# Fitting a minibinder to a Burkholderiaceae HPt domain

The starting design is a helical minibinder of 85 residues, set against an HPt domain-containing protein from Burkholderiaceae. All structures and binding outcomes described here are computed rather than measured.

Target sequence: MSSLNRRGCEPLDAVTLDLSELREVYGERDLRMLLNIALDEFDCQRLLFEAAFERKQWNPAAHALHRLTGTVAFFVGDERALEPLSRLERALRLHQVALAERAAGQARATLVAFRAAFAAEQREVCNTTEEIDAHRAECRPGSGAARERG

Starting binder sequence: MREGYTEKENIFLTWLILQGIVYEVRERGRGASEELRRLAEETLREFLEAAHRAGERELMERAKRYMERKDPELAEIFEEYLNRR

A model of the two together, with the target as the first chain:
């Protein structure tokens, strides 16, 4: 199983982020800012989750997972993608340790996949707008003007 | 807050705060104090007032479906705001 095998069968690929409504509602610049805030929150809570889970502090770990799922829920089109996280949170909150240990692998894989998806969207938006517009304004003269309409 | 954030960014930040409070209510279950439950309701209403004022109906409906899975009683409050428009 190489890294390329992740593209078709992973939970995140089936339930990828849905930014189309957010882009219409927030606009391009506010969406970029929103993604930055969300990724910062995601990274912070993921570190807290890992530390708490490693130290067997079940309630703090469940708290971090709750914050993680809420953060991602804003951007996900199919809430079923959140099930691995919700399942682990519930097990931790109820102190069902054996169940939590069995659910942790899929939950962690889901966190990794969401993080990669957020970073890719964030990078794509930043690279495309800042780099290409700055260097290729001749090729796309209208794109800069359209983006200034907020 | 207002200087550094748009109205729509404040909506998302309030949502994040709400999730922390909702976790505390859920963790304590029947033992959650009335003060904590009231704080959860007040924070949810703050989110909803801001979302409604900004015309974010689709966002409120998505948020409602998420909240129904976490706290059905709090989720009922969404209808007060969705029924306004």
């Amino acid at each position: 199983m190489s890294s390329l095998n992740r593209r078709g069968c992973e939970p995140l690929d089936a339930v990828t982020l849905d930014l189309s409504e957010l882009r219409e509602v927030y606009g391009e610049r506010d969406l970029r800012m929103l993604l930055n805030i969300a990724l910062d929150e995601f990274d912070c809570q993921r570190l807290l989750f890992e530390a708490a889970f490693e130290r067997k502090q079940w309630n703090p770990a469940a708290h971090a997972l709750h914050r993680l799922t809420g953060t991602v829920a804003f951007f996900v089109g199919d809430e079923r993608a959140l099930e691995p996280l919700s399942r682990l949170e519930r097990a931790l909150r109820l102190h069902q340790v054996a169940l939590a240990e069995r659910a942790a692998g899929q939950a962690r894989a889901t966190l990794v996949a969401f993080r990669a998806a957020f970073a890719a969207e964030q990078r794509e938006v930043c690279n495309t707008t800042e780099e290409i517009d700055a260097h290729r304004a001749e090729c796309r003269p209208g794109s800069g003007a359209a983006r200034e309409r907020g | 807050m207002r200087e550094g954030y748009t109205e729509k960014e404040n909506i998302f930040l309030t949502w994040l705060i709400l999730q922390g409070i909702v976790y505390e209510v859920r963790e304590r279950g029947r033992g959650a104090s009335e003060e904590l439950r009231r704080l959860a309701e007040e924070t949810l209403r703050e989110f909803l007032e801001a979302a409604h004022r900004a015309g974010e109906r689709e966002l409120m409906e998505r948020a409602k479906r998420y909240m129904e899975r976490k706290d059905p009683e709090l989720a009922e409050i969404f209808e007060e705001y969705l029924n306004r428009r």

The binder rests on its first and third helices. From helix 1, Phe12 meets a hydrophobic patch formed by target Leu34, Ile37, Ala38, Phe74 and Phe75, while Tyr23 lies against target His63 and His66. From helix 3, Tyr66 covers the surface around target Gly70. Charged residues make both salt bridges and like-charge pairings across the interface.

## 1. W15T/Y23V

The W15T/Y23V variant is built from the starting design and is predicted to bind about equally well. Binder Thr15 still touches target Phe74 but lacks tryptophan's hydrogen bond to the Gly70 backbone. The binder shifts, and its residue 23 leaves the target histidines for Ala73. New contacts, including a salt bridge from binder Lys8 to target Asp30, may compensate. The starting design is retained.

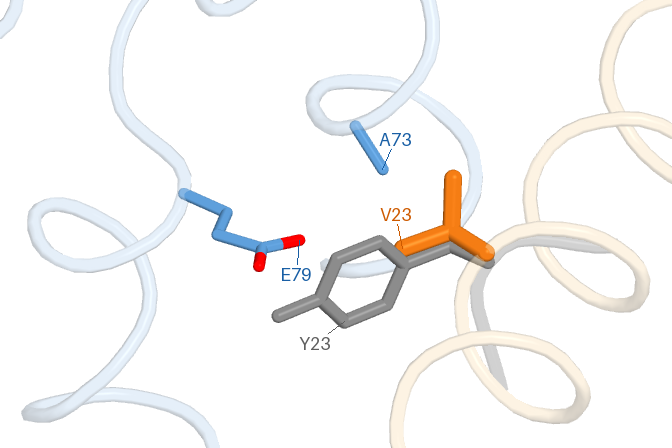
Y23V near target Ala73 and Glu79, with the old binder laid onto the new pose, the old side chain gray, the new one orange and target residues blue. Here and below, any dashes link polar atoms that lie close in one sampled model; the text follows the consensus of the predictions, so the two can differ.

## 2. Q19R/E56V/Y66R

With Q19R/E56V/Y66R, predicted binding worsens, and the variant is dropped. Binder Gln19 originally hydrogen-bonds with target His66, Glu56 only grazes the target, and Tyr66 lies across target Thr69, Gly70, Ala73 and Leu82. The variant cannot be placed reliably, so lost aromatic packing is only a possible explanation.

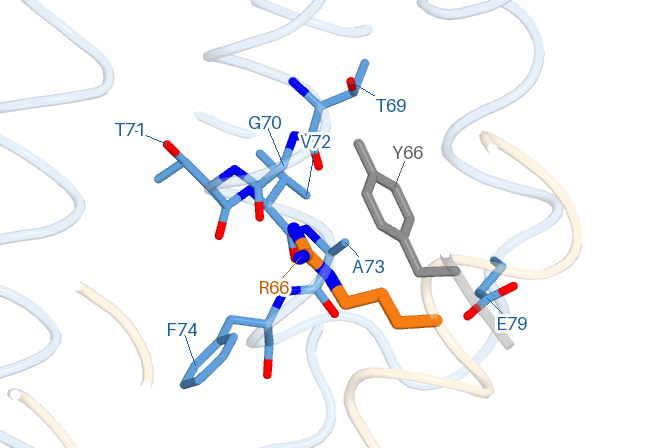
Y66R laid onto the earlier design's pose, near target Thr69, Gly70 and Ala73.

## 3. E9Q/E58R

When E9Q/E58R is introduced, modelled binding improves greatly. Both binder glutamates sit near target acids, Glu9 by Asp30 and Glu58 by Glu21. Neutral Gln9 now leans on target Ile37, while Arg58 forms a salt bridge with target Asp18 and hydrogen-bonds with Ser20 and Glu21. Relief of repulsion and the new charge pairing probably both help, though their shares cannot be separated. This becomes the best design so far.

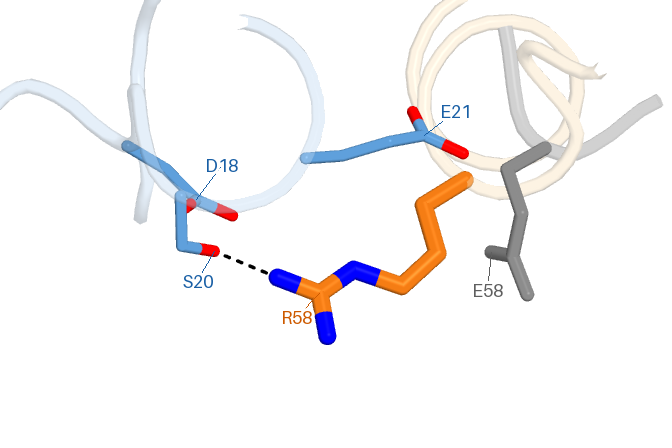
E58R beside target Asp18, Ser20 and Glu21.

## 4. L16R/Y23F

L16R/Y23F, compared with the best design so far, is predicted to reduce affinity. Binder Arg16 gains a salt bridge to target Glu41, but gives up leucine's contact with Thr71 and approaches the positive Arg67. Binder Phe23 keeps the ring packing and loses the hydrogen bond to the target Asn59 backbone. Either change could be costly, and neither is kept.

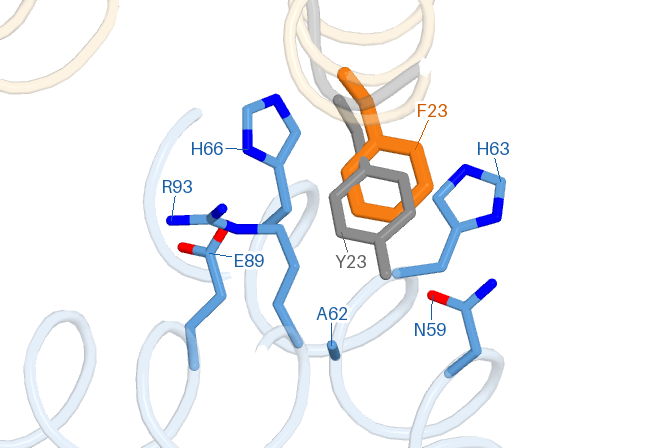
Y23F among target Asn59, Ala62, His63 and His66.

## 5. I11V/Y23D/K70Q

The I11V/Y23D/K70Q variant's computed affinity increases. Binder Asp23 hydrogen-bonds to target His63 and forms salt bridges with Arg67 and Arg93, which may outweigh its proximity to Glu89. Binder Glu27 also pairs with target Arg93. Val11 maintains the contact with target Phe74, whereas Gln70 loses lysine's hydrogen bond to target Ser86. All three mutations are carried forward.

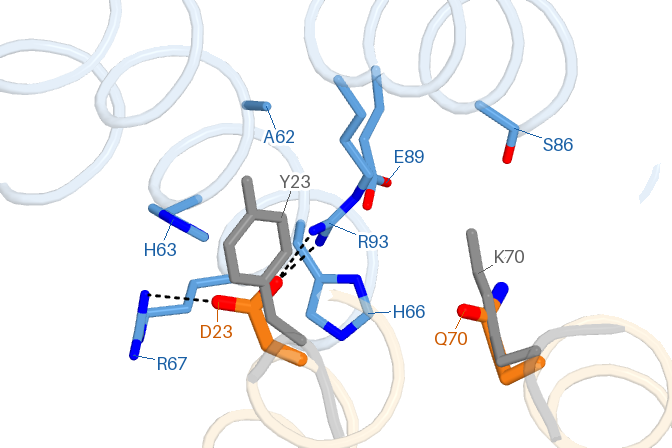
Y23D and K70Q with target His63, His66, Arg67, Ser86, Glu89 and Arg93.

## 6. K8N/F12I

Built from the best design so far, K8N/F12I is a much weaker binder in the model. Binder Asn8 stays against target Tyr26 and adds a hydrogen bond to Asp30. Binder Ile12 reaches the same hydrophobic patch as phenylalanine, losing only target Thr71. These contacts hardly explain so large a decline, although a β-branched side chain may fill the patch poorly. The variant is set aside.

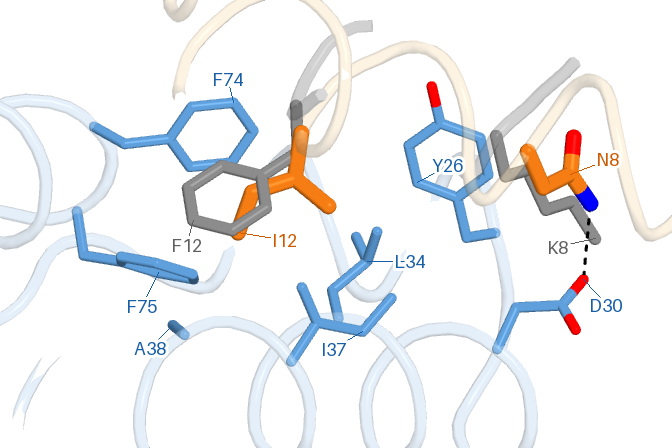
F12I and K8N with target Tyr26, Asp30, Leu34, Ile37 and Phe74.

## 7. L16H/E27T/R69K

For L16H/E27T/R69K, predicted binding worsens sharply. Binder His16 exchanges packing against target Thr71 for a hydrogen bond to Arg67. Thr27 offers target Arg93 a hydrogen bond in place of a salt bridge, while Lys69 preserves the ion pair with target Glu83. Reduced nonpolar contact and weaker charge pairing are plausible causes. None of these mutations is retained.

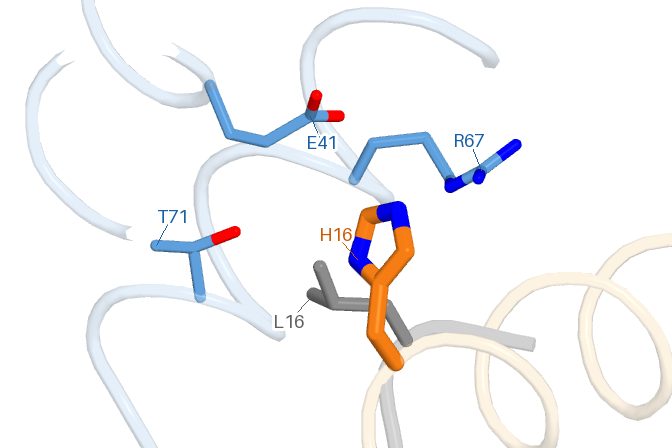
L16H beside target Glu41, Arg67 and Thr71.

## 8. K8A/A63L

When K8A/A63L enters the best design so far, computed binding improves. Binder Ala8 keeps its contact with target Tyr26 and adds Leu34. Binder Leu63 reaches target Ala73 and Phe74, where alanine makes no lasting contact. Helix 2 also joins in, bringing Phe47 to target Phe74 and Ala54 to target Tyr26. The pair appears to extend the hydrophobic interface, and both mutations are kept.

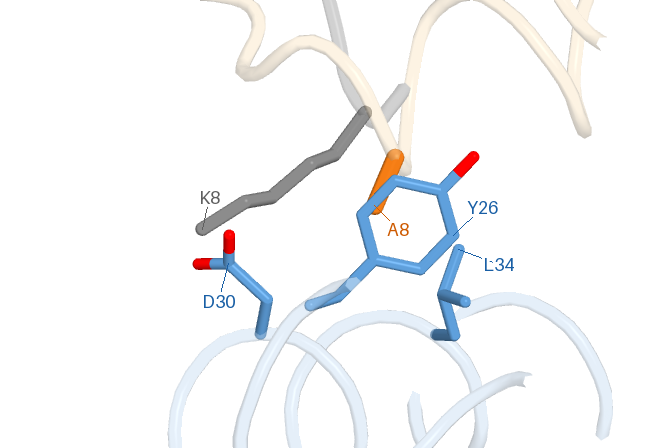
K8A near target Tyr26, Asp30 and Leu34.

## 9. L16M/V22Q/L63K

L16M/V22Q/L63K is predicted to reduce affinity severely. Binder Met16 retains leucine's partners, and residue 22 only brushes target His66 in either form. Binder Lys63 hydrogen-bonds to the target Ala73 backbone but brings a charge against Phe74, a likely penalty on nonpolar surface. Binder Asp23 also loses its salt bridge to target Arg93. The variant is discarded.

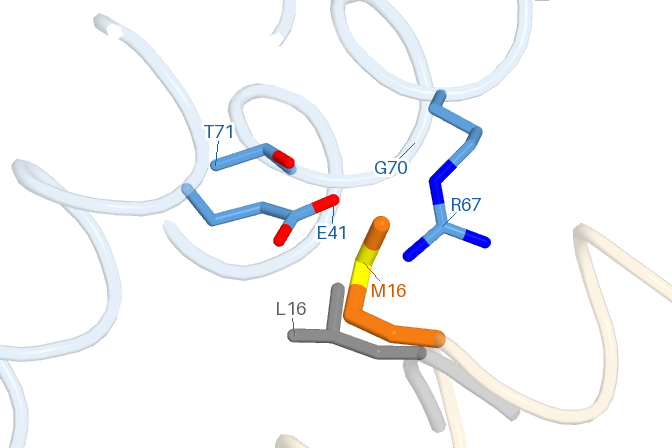
L16M among target Glu41, Arg67, Gly70 and Thr71.

## 10. L16V/R65N

The L16V/R65N variant's predicted affinity is roughly maintained. Binder Val16 touches target Glu41 but no longer Thr71, and Asn65 gives up arginine's salt bridge to target Glu79. Neither contact seems essential, perhaps partly because binder Phe12 now reaches target Thr71. The best design so far is unchanged.

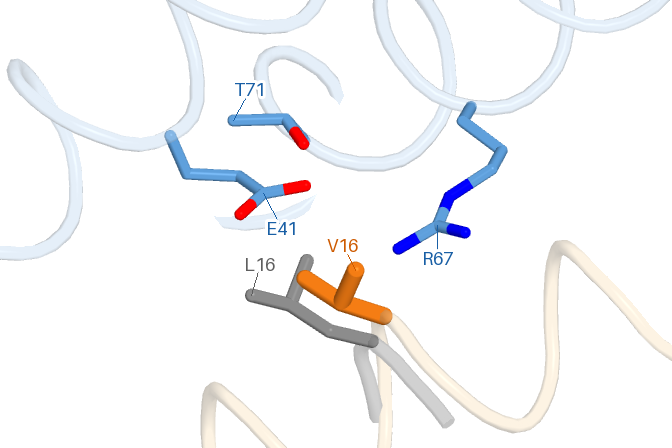
L16V with target Glu41, Arg67 and Thr71.

## 11. E7M/F12T

The E7M/F12T variant is modelled as a far weaker binder and is not kept. Binder residue 7 touches target Tyr26 either way. Thr12, however, retains only Leu34 from the target's hydrophobic patch, suggesting that a small polar side chain cannot replace the ring.

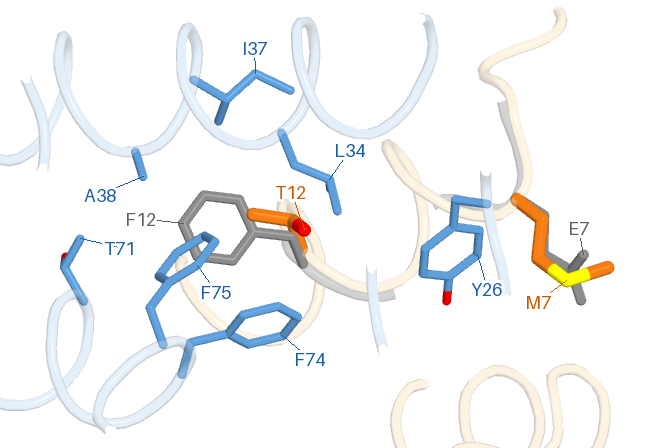
F12T and E7M with target Tyr26, Leu34, Ile37, Phe74 and Phe75.

## 12. Q9I/F12L

With Q9I/F12L, computed binding holds about level. Binder Leu12 covers the patch except for target Ala38, and Ile9 adds contact with target Met33. Leucine may follow phenylalanine's shape better than isoleucine does, or Ile9 may offset a loss. Neither mutation is adopted.

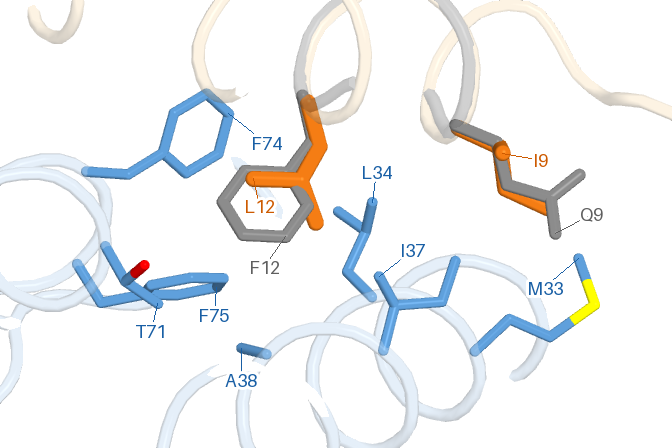
F12L and Q9I with target Met33, Leu34, Ile37, Ala38 and Phe74.

## 13. T6R/E56Y

When T6R/E56Y is introduced, predicted binding declines. Both positions lie in binder loops. Arg6 loses threonine's contact with target Asp30. Tyr56 removes a like-charge pairing with target Glu21 but forfeits the hydrogen bond to Tyr26, and binder Ala8 parts from target Leu34. Looser packing here may explain the result, and the variant is dropped.

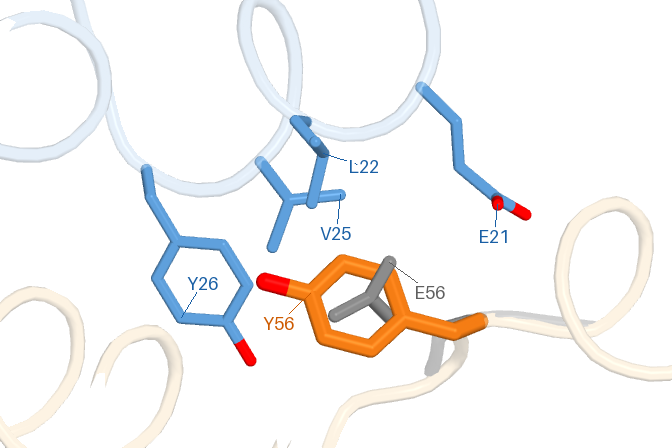
E56Y beside target Glu21, Leu22, Val25 and Tyr26.

## 14. D23F/E56L

D23F/E56L is expected to leave affinity about the same. Binder Phe23 trades salt bridges for packing against target Ala62, His63, His66 and Arg93. Binder Leu56 stays on target Val25 and Tyr26 without glutamate's hydrogen bond. Nonpolar contact and reduced repulsion from target Glu21 and Glu89 may balance the lost polar bonds. The best design so far stands.

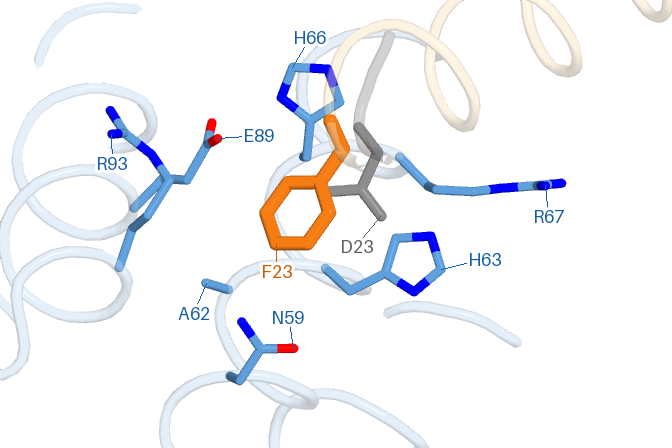
D23F among target Ala62, His63, His66, Arg67 and Arg93.

## 15. F12N/R62D

The F12N/R62D variant's computed affinity falls steeply. The mutations remove binder Phe12 from the hydrophobic patch and replace Arg62, which hydrogen-bonds to the backbone of target Phe74 and Val76. Both losses could matter, but no dependable pose emerges to show the new contacts. The variant is set aside.

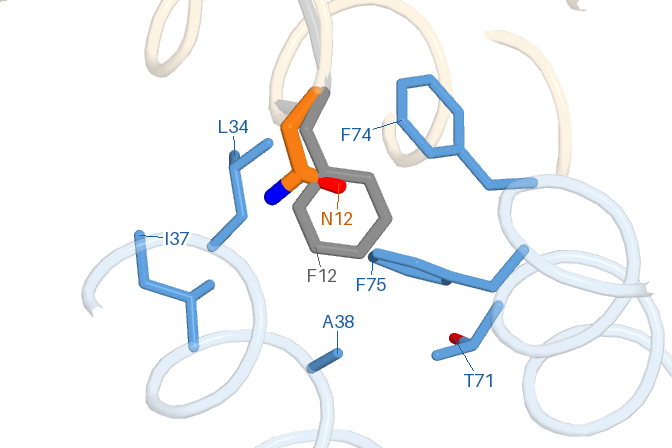
F12N laid onto the earlier design's pose, near target Leu34, Ile37, Phe74 and Phe75.

## 16. E56W/L59W

Built from the best design so far, E56W/L59W is predicted to be the weaker binder. Binder Trp56 adds contacts with target Leu22 and Phe74, and Trp59 with target Asp18 and Phe75, while binder Leu63 loses target Ala73. The contacts do not readily explain the decline, though two bulky rings may crowd the site. Neither is kept.

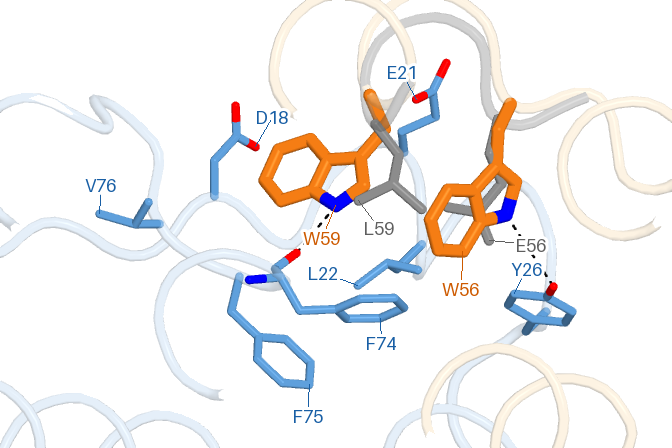
E56W and L59W with target Asp18, Leu22, Tyr26, Phe74 and Phe75.

## The resulting design

The best design overall is variant 8, which combines E9Q/E58R, I11V/Y23D/K70Q and K8A/A63L. It is predicted to bind far better than the starting design, with a confidently modelled interface.

Final binder sequence: MREGYTEAQNVFLTWLILQGIVDEVRERGRGASEELRRLAEETLREFLEAAHRAGERRLMERLKRYMERQDPELAEIFEEYLNRR

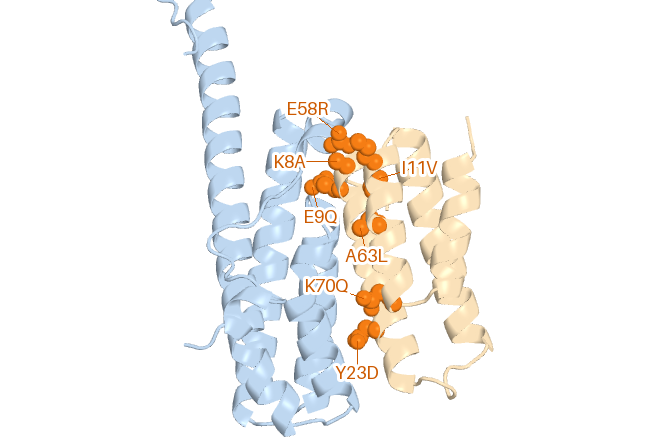
The whole final complex, with the target pale blue, the binder pale orange and side chains that differ from the start as orange spheres.

## What the target asks of a binder

The predictions favor a hydrophobic center around target Phe74, covered by binder Phe12, Trp15, Leu59 and Leu63 and flanked by Tyr66 and a small Ala8. Around it they favor complementary charge: neutral Gln9 and positive Arg58 in place of acids facing target acids, and Asp23 and Glu27 toward the target's arginines. Alongside other mutations, leucine is tolerated at binder position 12, valine at 16 and phenylalanine at 23.

The predictions disfavor variants with polar or β-branched residues at binder position 12, arginine or histidine at 16, lysine at 63, or large aromatics at 56 and 59. Because every variant combines mutations, each of these single-position preferences remains an inference.